The target is a fibronectin type-III domain-containing protein from an amniote, and the sequence used here may represent just one domain of it.

Target sequence: MKIFQREMRYWLILAFLAITYFCTIVRGQVAPPTRLRYNVISHDSIQISWKAPRGKFGGYKLLVAPASGGKTNQLNLQNSATKAIIQGLLPEQNYTVQLIAYNKDKESKPAQGQFRSVY

Starting binder, a 124-residue nanobody (VHH): QVQLVESGGGLVQAGGSLKVSCAASGRTSGIGAMAWFRQAPGKEREFVSGINRDGTTNYADSVKGRFTISRDNTKNTVSLQMDSLKPEDTAVYYCAAGPRNFGSDWEPEDFKYWGQGTQVTVSS

Co-folded model of the target and the binder:
């Protein structure tokens, strides 16, 4: 019994260390971009802008899709970008936007927005 | 410049409904997003709801399903229908407007124009 209790204490210590290590990894995830803003440029294009995430990251994935469903367009952006032009919009459609910062194999939670194209 | 004037505040019993409205005047063609913020005594101003020029909306979690924002670009008005009111909804409600449309993070510092506010009081 004392031997098993001592081994149980080792496993509890190891489990605590693993949980602490896991929490550190989770806190090291890529921060999302913030403050999504947009203006209509024309009937088929908008400009979006944002605030870059804090810390190091490799770049962005910008996903644009009609809210009704259909083709999702992806743009890859350099980590220096703070704005992009979305073109080829169908008129009078609702769109969803997801902006994801990444670093190697890690992705941020998306900064999400919606907009409606003009006629 | 743009001027914002709120109306419709008042006293209402818990569980009741109230509609506040905001009229914009001046150079309204430059307005993108409009929003409602509120400030209770001793608390910081907080986002309630926002609406972009294109009609897309956003709500604070504390008011989702109870409040409905709407906008009339012809009249340059924004309204907030507040249903199922609770005592914690008691605050001064401020209308705000800015030049950009918002995809996320409805922060007060991004709004250039502010109304004087209208008091909403919810009694228990």
């Amino acid at each position: 019994m004392k031997i098993f209790q001592r081994e149980m204490r080792y496993w509890l210590i190891l489990a605590f260390l693993a949980i602490t290590y896991f929490c550190t990894i989770v806190r090291g995830q890529v921060a999302p971009p913030t403050r999504l803003r947009y203006n209509v440029i024309s009937h088929d294009s908008i400009q979006i802008s944002w605030k870059a995430p804090r810390g190091k990251f490799g770049g962005y994935k910008l996903l644009v899709a009609p809210a009704s469903g259909g083709k999702t367009n992806q743009l890859n952006l350099q980590n220096s970008a703070t704005k992009a032009i979305i073109q080829g919009l169908l008129p009078e459609q609702n769109y969803t936007v997801q902006l994801i910062a990444y670093n190697k194999d890690k992705e941020s939670k998306p900064a999400q927005g919606q907009f409606r194209s003009v006629y | 410049q743009v001027q914002l004037v709120e109306s419709g505040g008042g006293l209402v019993q818990a569980g009741g409904s109230l509609k506040v409205s905001c009229a914009a005047s001046g150079r309204t063609s430059g307005i993108g997003a409009m929003a409602w913020f509120r400030q209770a005594p001793g608390k910081e101003r907080e986002f309630v709801s926002g609406i972009n020029r294109d009609g897309t909306t956003n709500y604070a979690d504390s008011v989702k399903g109870r409040f409905t924002i709407s906008r009339d670009n012809t009249k340059n008005t924004v309204s907030l229908q507040m249903d199922s009111l609770k005592p914690e909804d008691t605050a001064v409600y401020y209308c705000a407007a800015g030049p950009r449309n918002f995809g996320s993070d409805w922060e007060p510092e991004d709004f250039k124009y502010w109304g004087q506010g209208t008091q909403v009081t919810v009694s228990s």

The site centres on target residues T34 to N39, where a loop runs into a strand, and takes in I48, V97 and the stretch from A111 to R116. In the starting model, the binder's CDR2 meets target Y38, while CDR3 lies along target R35 to N39. Numbering is sequential along each chain and follows no antibody scheme.

All structures and binding effects described here come from computational prediction, not measurement. Each variant is built from, and compared with, the working design, meaning the best design up to that point.

## Variant 1: positions 103, 104 and 110

Changing G to Q at position 103, S to G at 104 and D to N at 110 in the binder's CDR3 is expected to lower affinity sharply. Beforehand, G103 and S104 form backbone hydrogen bonds with target L36, and D110 makes salt bridges to target R35 and R37. Asparagine lacks the charge for those bridges, and glycine may loosen the loop. The variant cannot be placed reliably on the target, and no single substitution can be blamed. The starting nanobody remains the working design.

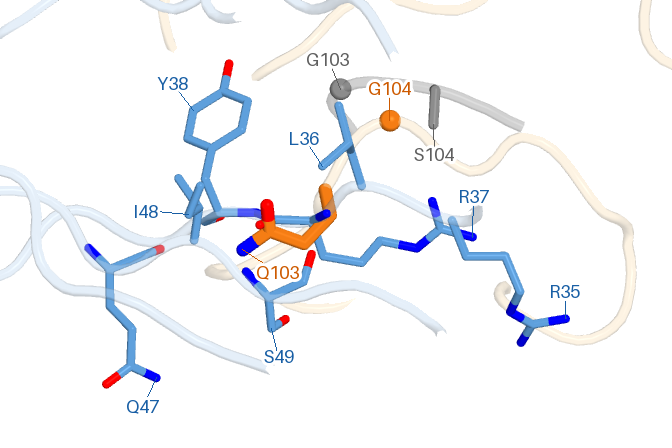
Binder G to Q at 103 and S to G at 104, overlaid on the earlier pose, with old side chains gray, new ones orange and target residues, including L36, R37 and Y38, blue. Dashes in these pictures mark polar contacts in a single prediction; the description keeps to bonds found in a majority of the models.

## Variant 2: position 102

With F to W at binder position 102, the complex is predicted to form far less readily. F102, in CDR3, rests against target R37, a common arrangement for an aromatic ring and an arginine. Tryptophan is also aromatic, so its extra bulk may be the difficulty, although there is no dependable model to confirm a clash. F102 stays.

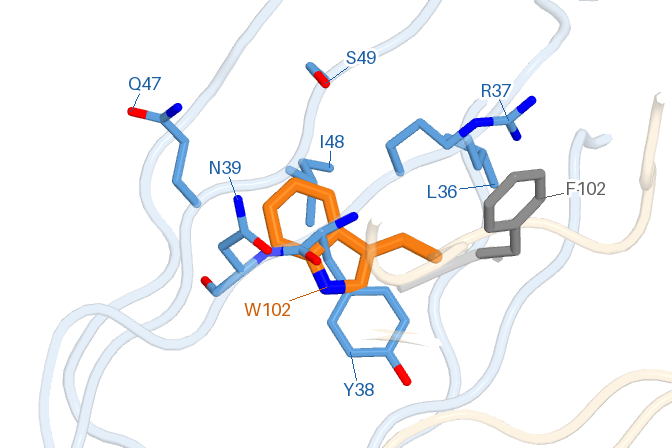
Binder F to W at 102, overlaid on the earlier pose near target R37, Y38 and N39.

## Variant 3: positions 52, 100 and 101

Predicted affinity for N to V at position 52, R to S at 100 and N to W at 101 shows a steep decline from the working design. Binder N52 in CDR2 and N101 in CDR3 both touch and hydrogen bond to target Y38. Binder R100 lies against target R37 and N39 and hydrogen bonds to S49. Valine has no polar side chain and tryptophan is much larger than asparagine, so the network around Y38 may be disrupted. No clear binding mode emerges, and all three substitutions are dropped.

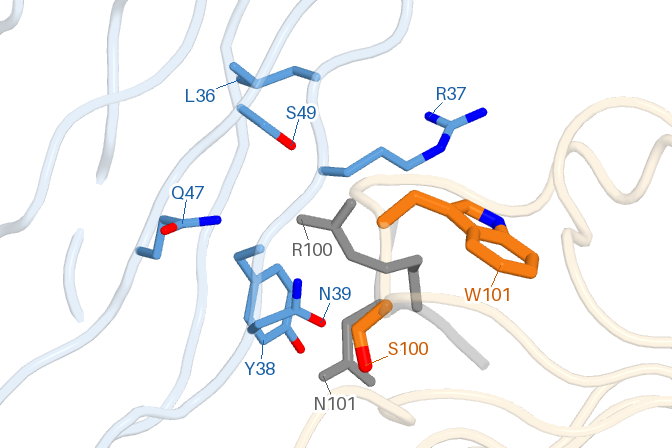
Binder R to S at 100 and N to W at 101, beside target R37, Y38, N39 and S49.

## Variant 4: positions 100, 101 and 104

For R to I at position 100, N to D at 101 and S to D at 104, the computed call is that binding is far down. The original CDR3 residues together follow the target from L36 to N39, with binder N101 and S104 pairing backbone to backbone with it. The substitutions make the loop considerably more negative and reshape three side chains at once. The new contacts are too uncertain to show which change matters, and the working design is unchanged.

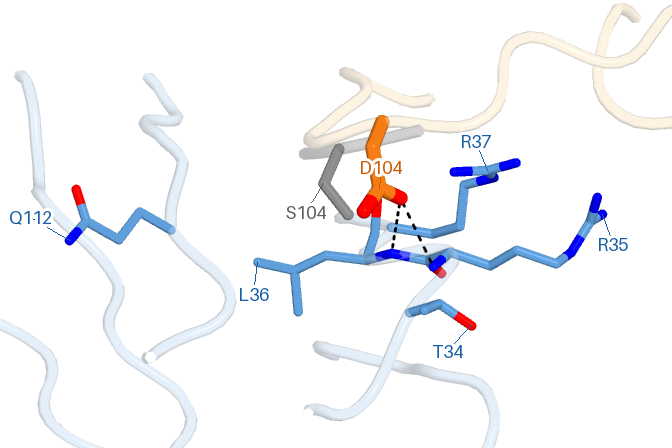
Binder S to D at 104, with target T34 to R37 and Q112.

## Variant 5: positions 101, 109 and 110

Modelled binding with N to H at position 101, E to G at 109 and D to Y at 110 worsens greatly. In the working design, binder E109 and D110 both form salt bridges with target R35, and D110 also reaches R37. Losing both acids plausibly leaves these arginines without charged partners, though histidine may also disturb the contact with target Y38. The variant has no trustworthy docked structure and is set aside.

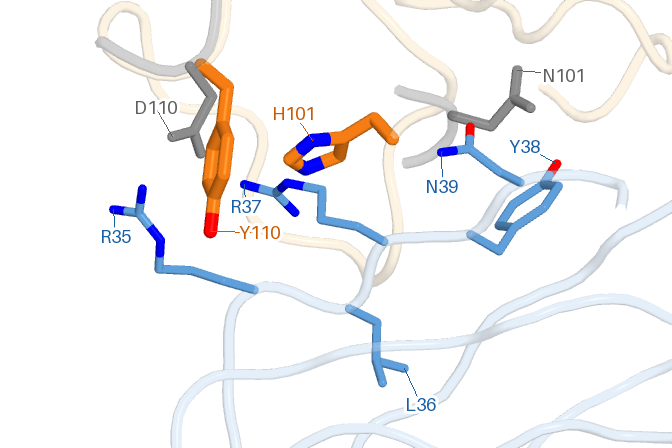
Binder D to Y at 110 and N to H at 101, overlaid on the earlier pose along target R35 to N39.

## Variant 6: positions 99 and 105

Changing P to A at position 99 and D to Q at 105 in CDR3 is expected to lower affinity. Residue 99 only grazes target N39 in either form. Binder Q105 keeps the hydrogen bonds that D105 makes with target R35 and R37, but leans on T34 instead of R35. An acid may suit this arginine-rich patch better than a neutral amide, although losing the rigid proline could also contribute. Neither substitution is kept.

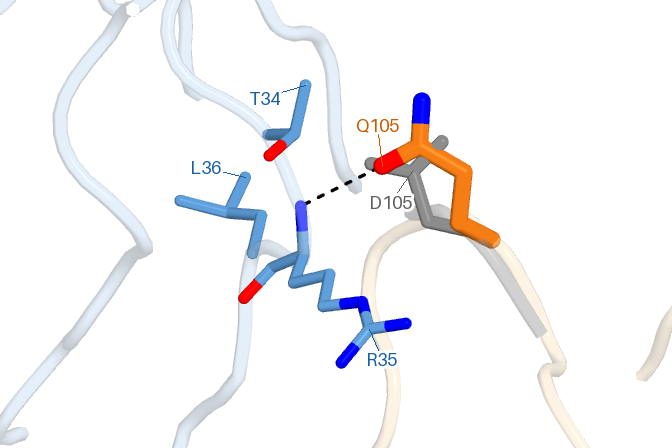
Binder D to Q at 105, next to target T34, R35 and L36.

## Variant 7: positions 99 and 104

After P to K at position 99 and S to D at 104, the complex is predicted to form more readily. Binder K99, like the proline, makes only glancing contact with target N39. Residue 104 gives up its hydrogen bonds to target L36 and R37, and instead sits against Q112 and pairs with its backbone. An added acid near the target's arginines may help, but the contacts do not clearly explain the gain, and neither substitution is tested alone. Both enter the working design, even though D104 was also part of the unfavorable variant 4.

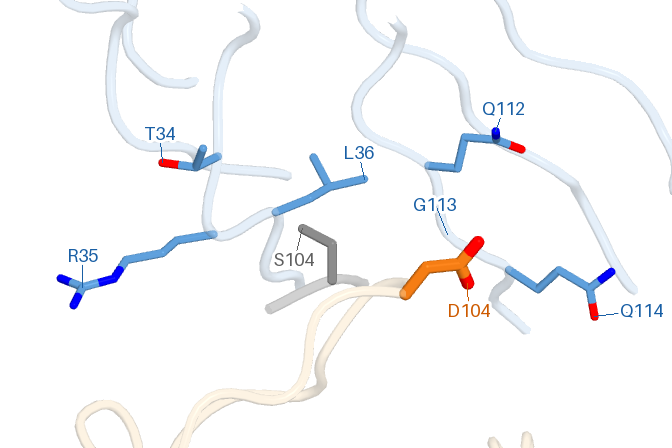
Binder S to D at 104, with target T34 to L36 and Q112 to Q114.

## Variant 8: position 100

Computed affinity for R to D at binder position 100 falls far below that of the working design. R100 stretches across target R37 and N39, hydrogen bonding to N39 and S49. Aspartate is much shorter and opposite in charge, and the variant finds no convincing placement. The loop as it stands appears to depend on the arginine's contacts, so R100 is retained.

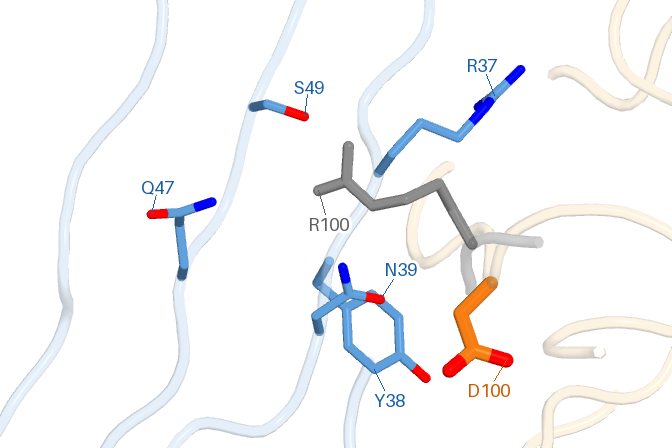
Binder R to D at 100, overlaid on the earlier pose near target R37, N39 and S49.

## Variant 9: position 110

The prediction for D to S at binder position 110 is that binding is sharply down. D110 rests on target R35 and forms salt bridges with both R35 and R37, which a short, neutral serine cannot do. The resulting complex is too uncertain to interpret, but this single substitution suggests that the charge pairing is an anchor. Its loss may also have contributed in variants 1 and 5. D110 stays.

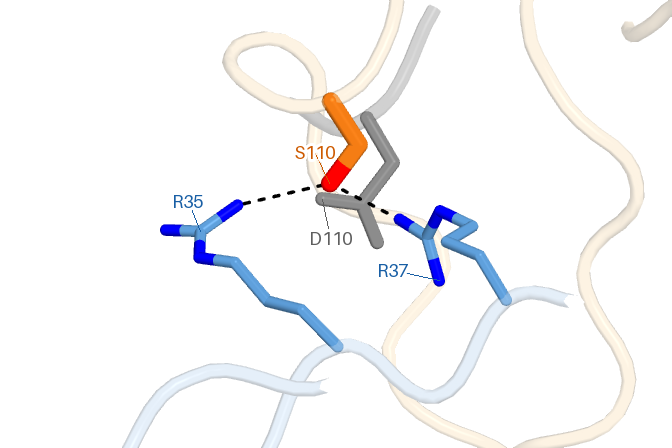
Binder D to S at 110, with target R35 and R37.

## Variant 10: position 103

Predicted binding with G to F at binder position 103 improves greatly. Glycine offers only a backbone hydrogen bond to target L36. Phenylalanine preserves that bond and settles its ring among target L36, R37, Y38, I48, V97, G113, Q114 and F115. The gain probably comes from filling a largely hydrophobic pocket that glycine leaves empty. F103 joins K99 and D104 in the working design.

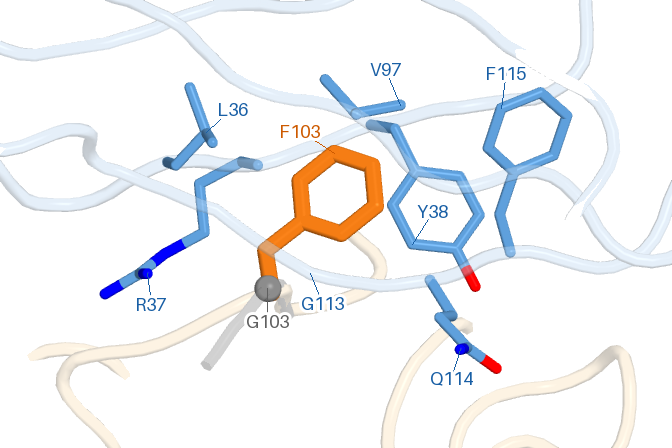
Binder G to F at 103, among target L36, Y38, V97 and F115.

## Variant 11: position 104

Changing D to F at position 104 in the binder is expected to reduce affinity. With F103 in place, D104 is modelled against target L36, hydrogen bonding to its backbone and forming a salt bridge with R37. Phenylalanine touches target T34, L36 and A111 and keeps the bond from its own backbone to R37, but loses both polar side-chain interactions. The added nonpolar contact apparently does not make up for them, and D104 is kept.

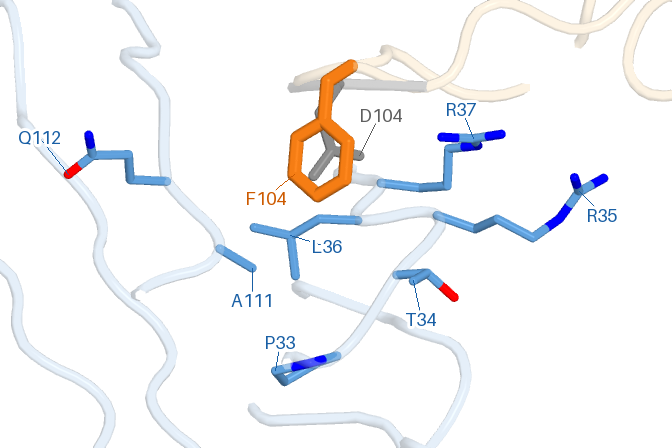
Binder D to F at 104, near target T34, L36, R37 and A111.

## Variant 12: position 105

With D to G at binder position 105, the complex is computed to form less readily. The hydrogen bond from the binder backbone to target R37 survives, but no side chain remains to lie against R35 or bond to its backbone. Glycine may also make the loop more flexible. Together with variant 6, this points to a useful fit between aspartate and target R35, and D105 remains.

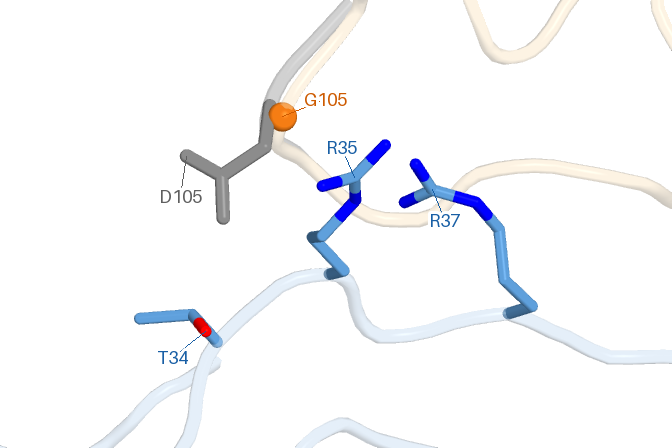
Binder D to G at 105, beside target T34, R35 and R37.

## Variant 13: positions 98, 100 and 103

Predicted affinity for G to D at position 98, R to D at 100 and F to L at 103 shows an improvement over the working design. Binder residue 98 has no consistent target contact before or after. D100 still touches target R37 and hydrogen bonds to N39 in place of S49. L103 keeps the backbone bond to target L36 and stays in the pocket against L36, Y38, V97, G113 and Q114, though it no longer reaches R37, I48 or F115.

A more negative CDR3 may complement the target's arginines, but the credit cannot be divided among the three changes. R to D at 100 was strongly unfavorable alone in variant 8, so its effect seems to depend on context, perhaps on whether the pocket is filled. All three substitutions are carried forward.

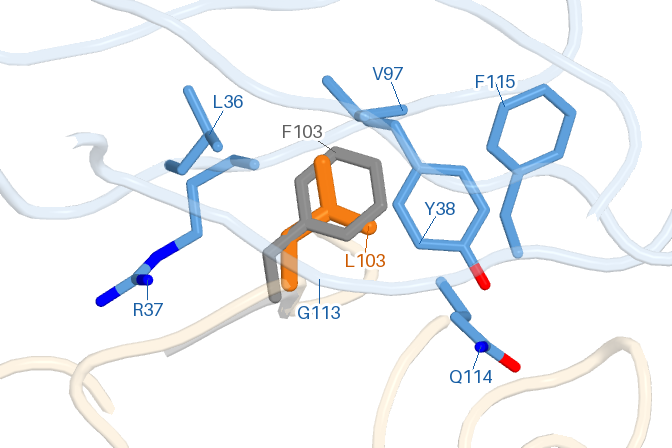
Binder F to L at 103, among target L36, Y38, V97, G113 and Q114.

## Variant 14: position 103

For L to G at binder position 103, the modelled call is that binding is far down. Returning to glycine removes the side chain that sits among target L36, Y38 and V97, and the nanobody no longer has a well-defined position on the target. This mirrors variant 10 and supports the view that occupying the pocket matters. L103 stays.

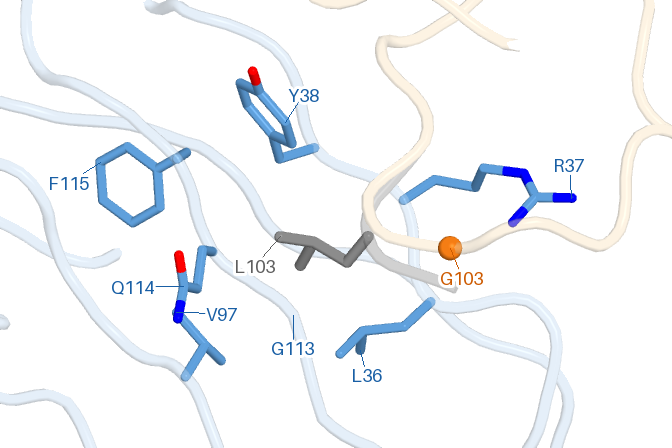
Binder L to G at 103, with target L36, Y38, V97 and G113 to F115.

## Variant 15: position 102

Computed binding with F to L at binder position 102 worsens. Leucine still contacts target R37, but its neighbors rearrange. Binder D98 and D100 gain salt bridges to R37, and L103 reaches target F115. Meanwhile binder D104 loses its salt bridge and backbone hydrogen bond to R37, and D105 stops resting on target R35. The flat phenyl ring may hold R37 in a position that suits the rest of the loop, and the new salt bridges do not appear to compensate. F102 is retained.

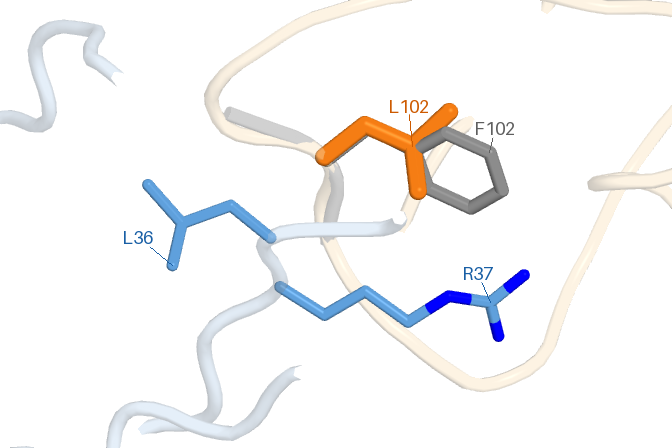
Binder F to L at 102, beside target L36 and R37.

## The final design

The best design overall is variant 13, which is predicted to bind far better than the starting nanobody. Its substitutions all lie in CDR3: G to D at 98, P to K at 99, R to D at 100, G to L at 103 and S to D at 104.

Final sequence: QVQLVESGGGLVQAGGSLKVSCAASGRTSGIGAMAWFRQAPGKEREFVSGINRDGTTNYADSVKGRFTISRDNTKNTVSLQMDSLKPEDTAVYYCAADKDNFLDDWEPEDFKYWGQGTQVTVSS

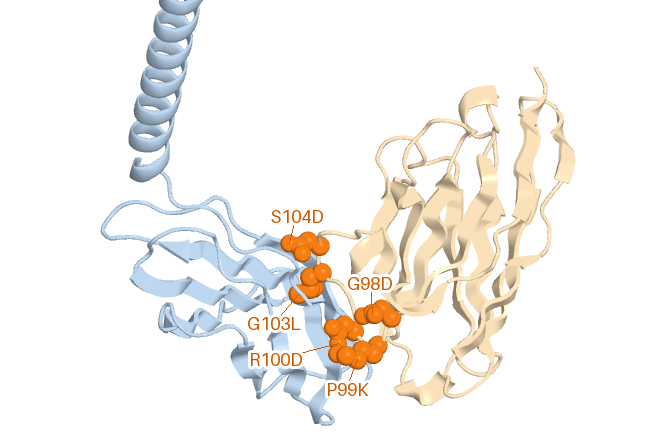
The whole final complex, with the target pale blue, the binder pale orange and the side chains that differ from the start as orange spheres.

## What the target wants from a binder

The predictions favor a hydrophobic side chain at binder position 103, reaching into the pocket around target L36, Y38 and V97. Phenylalanine and leucine both serve, although they are never compared in isolation. Next to it, position 102 does better with phenylalanine against target R37 than with leucine or, especially, tryptophan.

Around target R35 and R37, the models favor aspartate at binder positions 104, 105 and above all 110. Aspartate at 100 is conditional, appearing in an improved design only alongside D98 and L103, and the separate contributions of D98 and K99 are unknown. Binder N52, D54, T56 and N101 hydrogen bond to target Y38 in both the starting and final models, so these polar residues look worth keeping, though none is tested alone.

The predictions argue against emptying the pocket with glycine at 103, replacing the ring at 102, or trading the acids at 104, 105 and 110 for neutral residues, even ones that add nonpolar contact.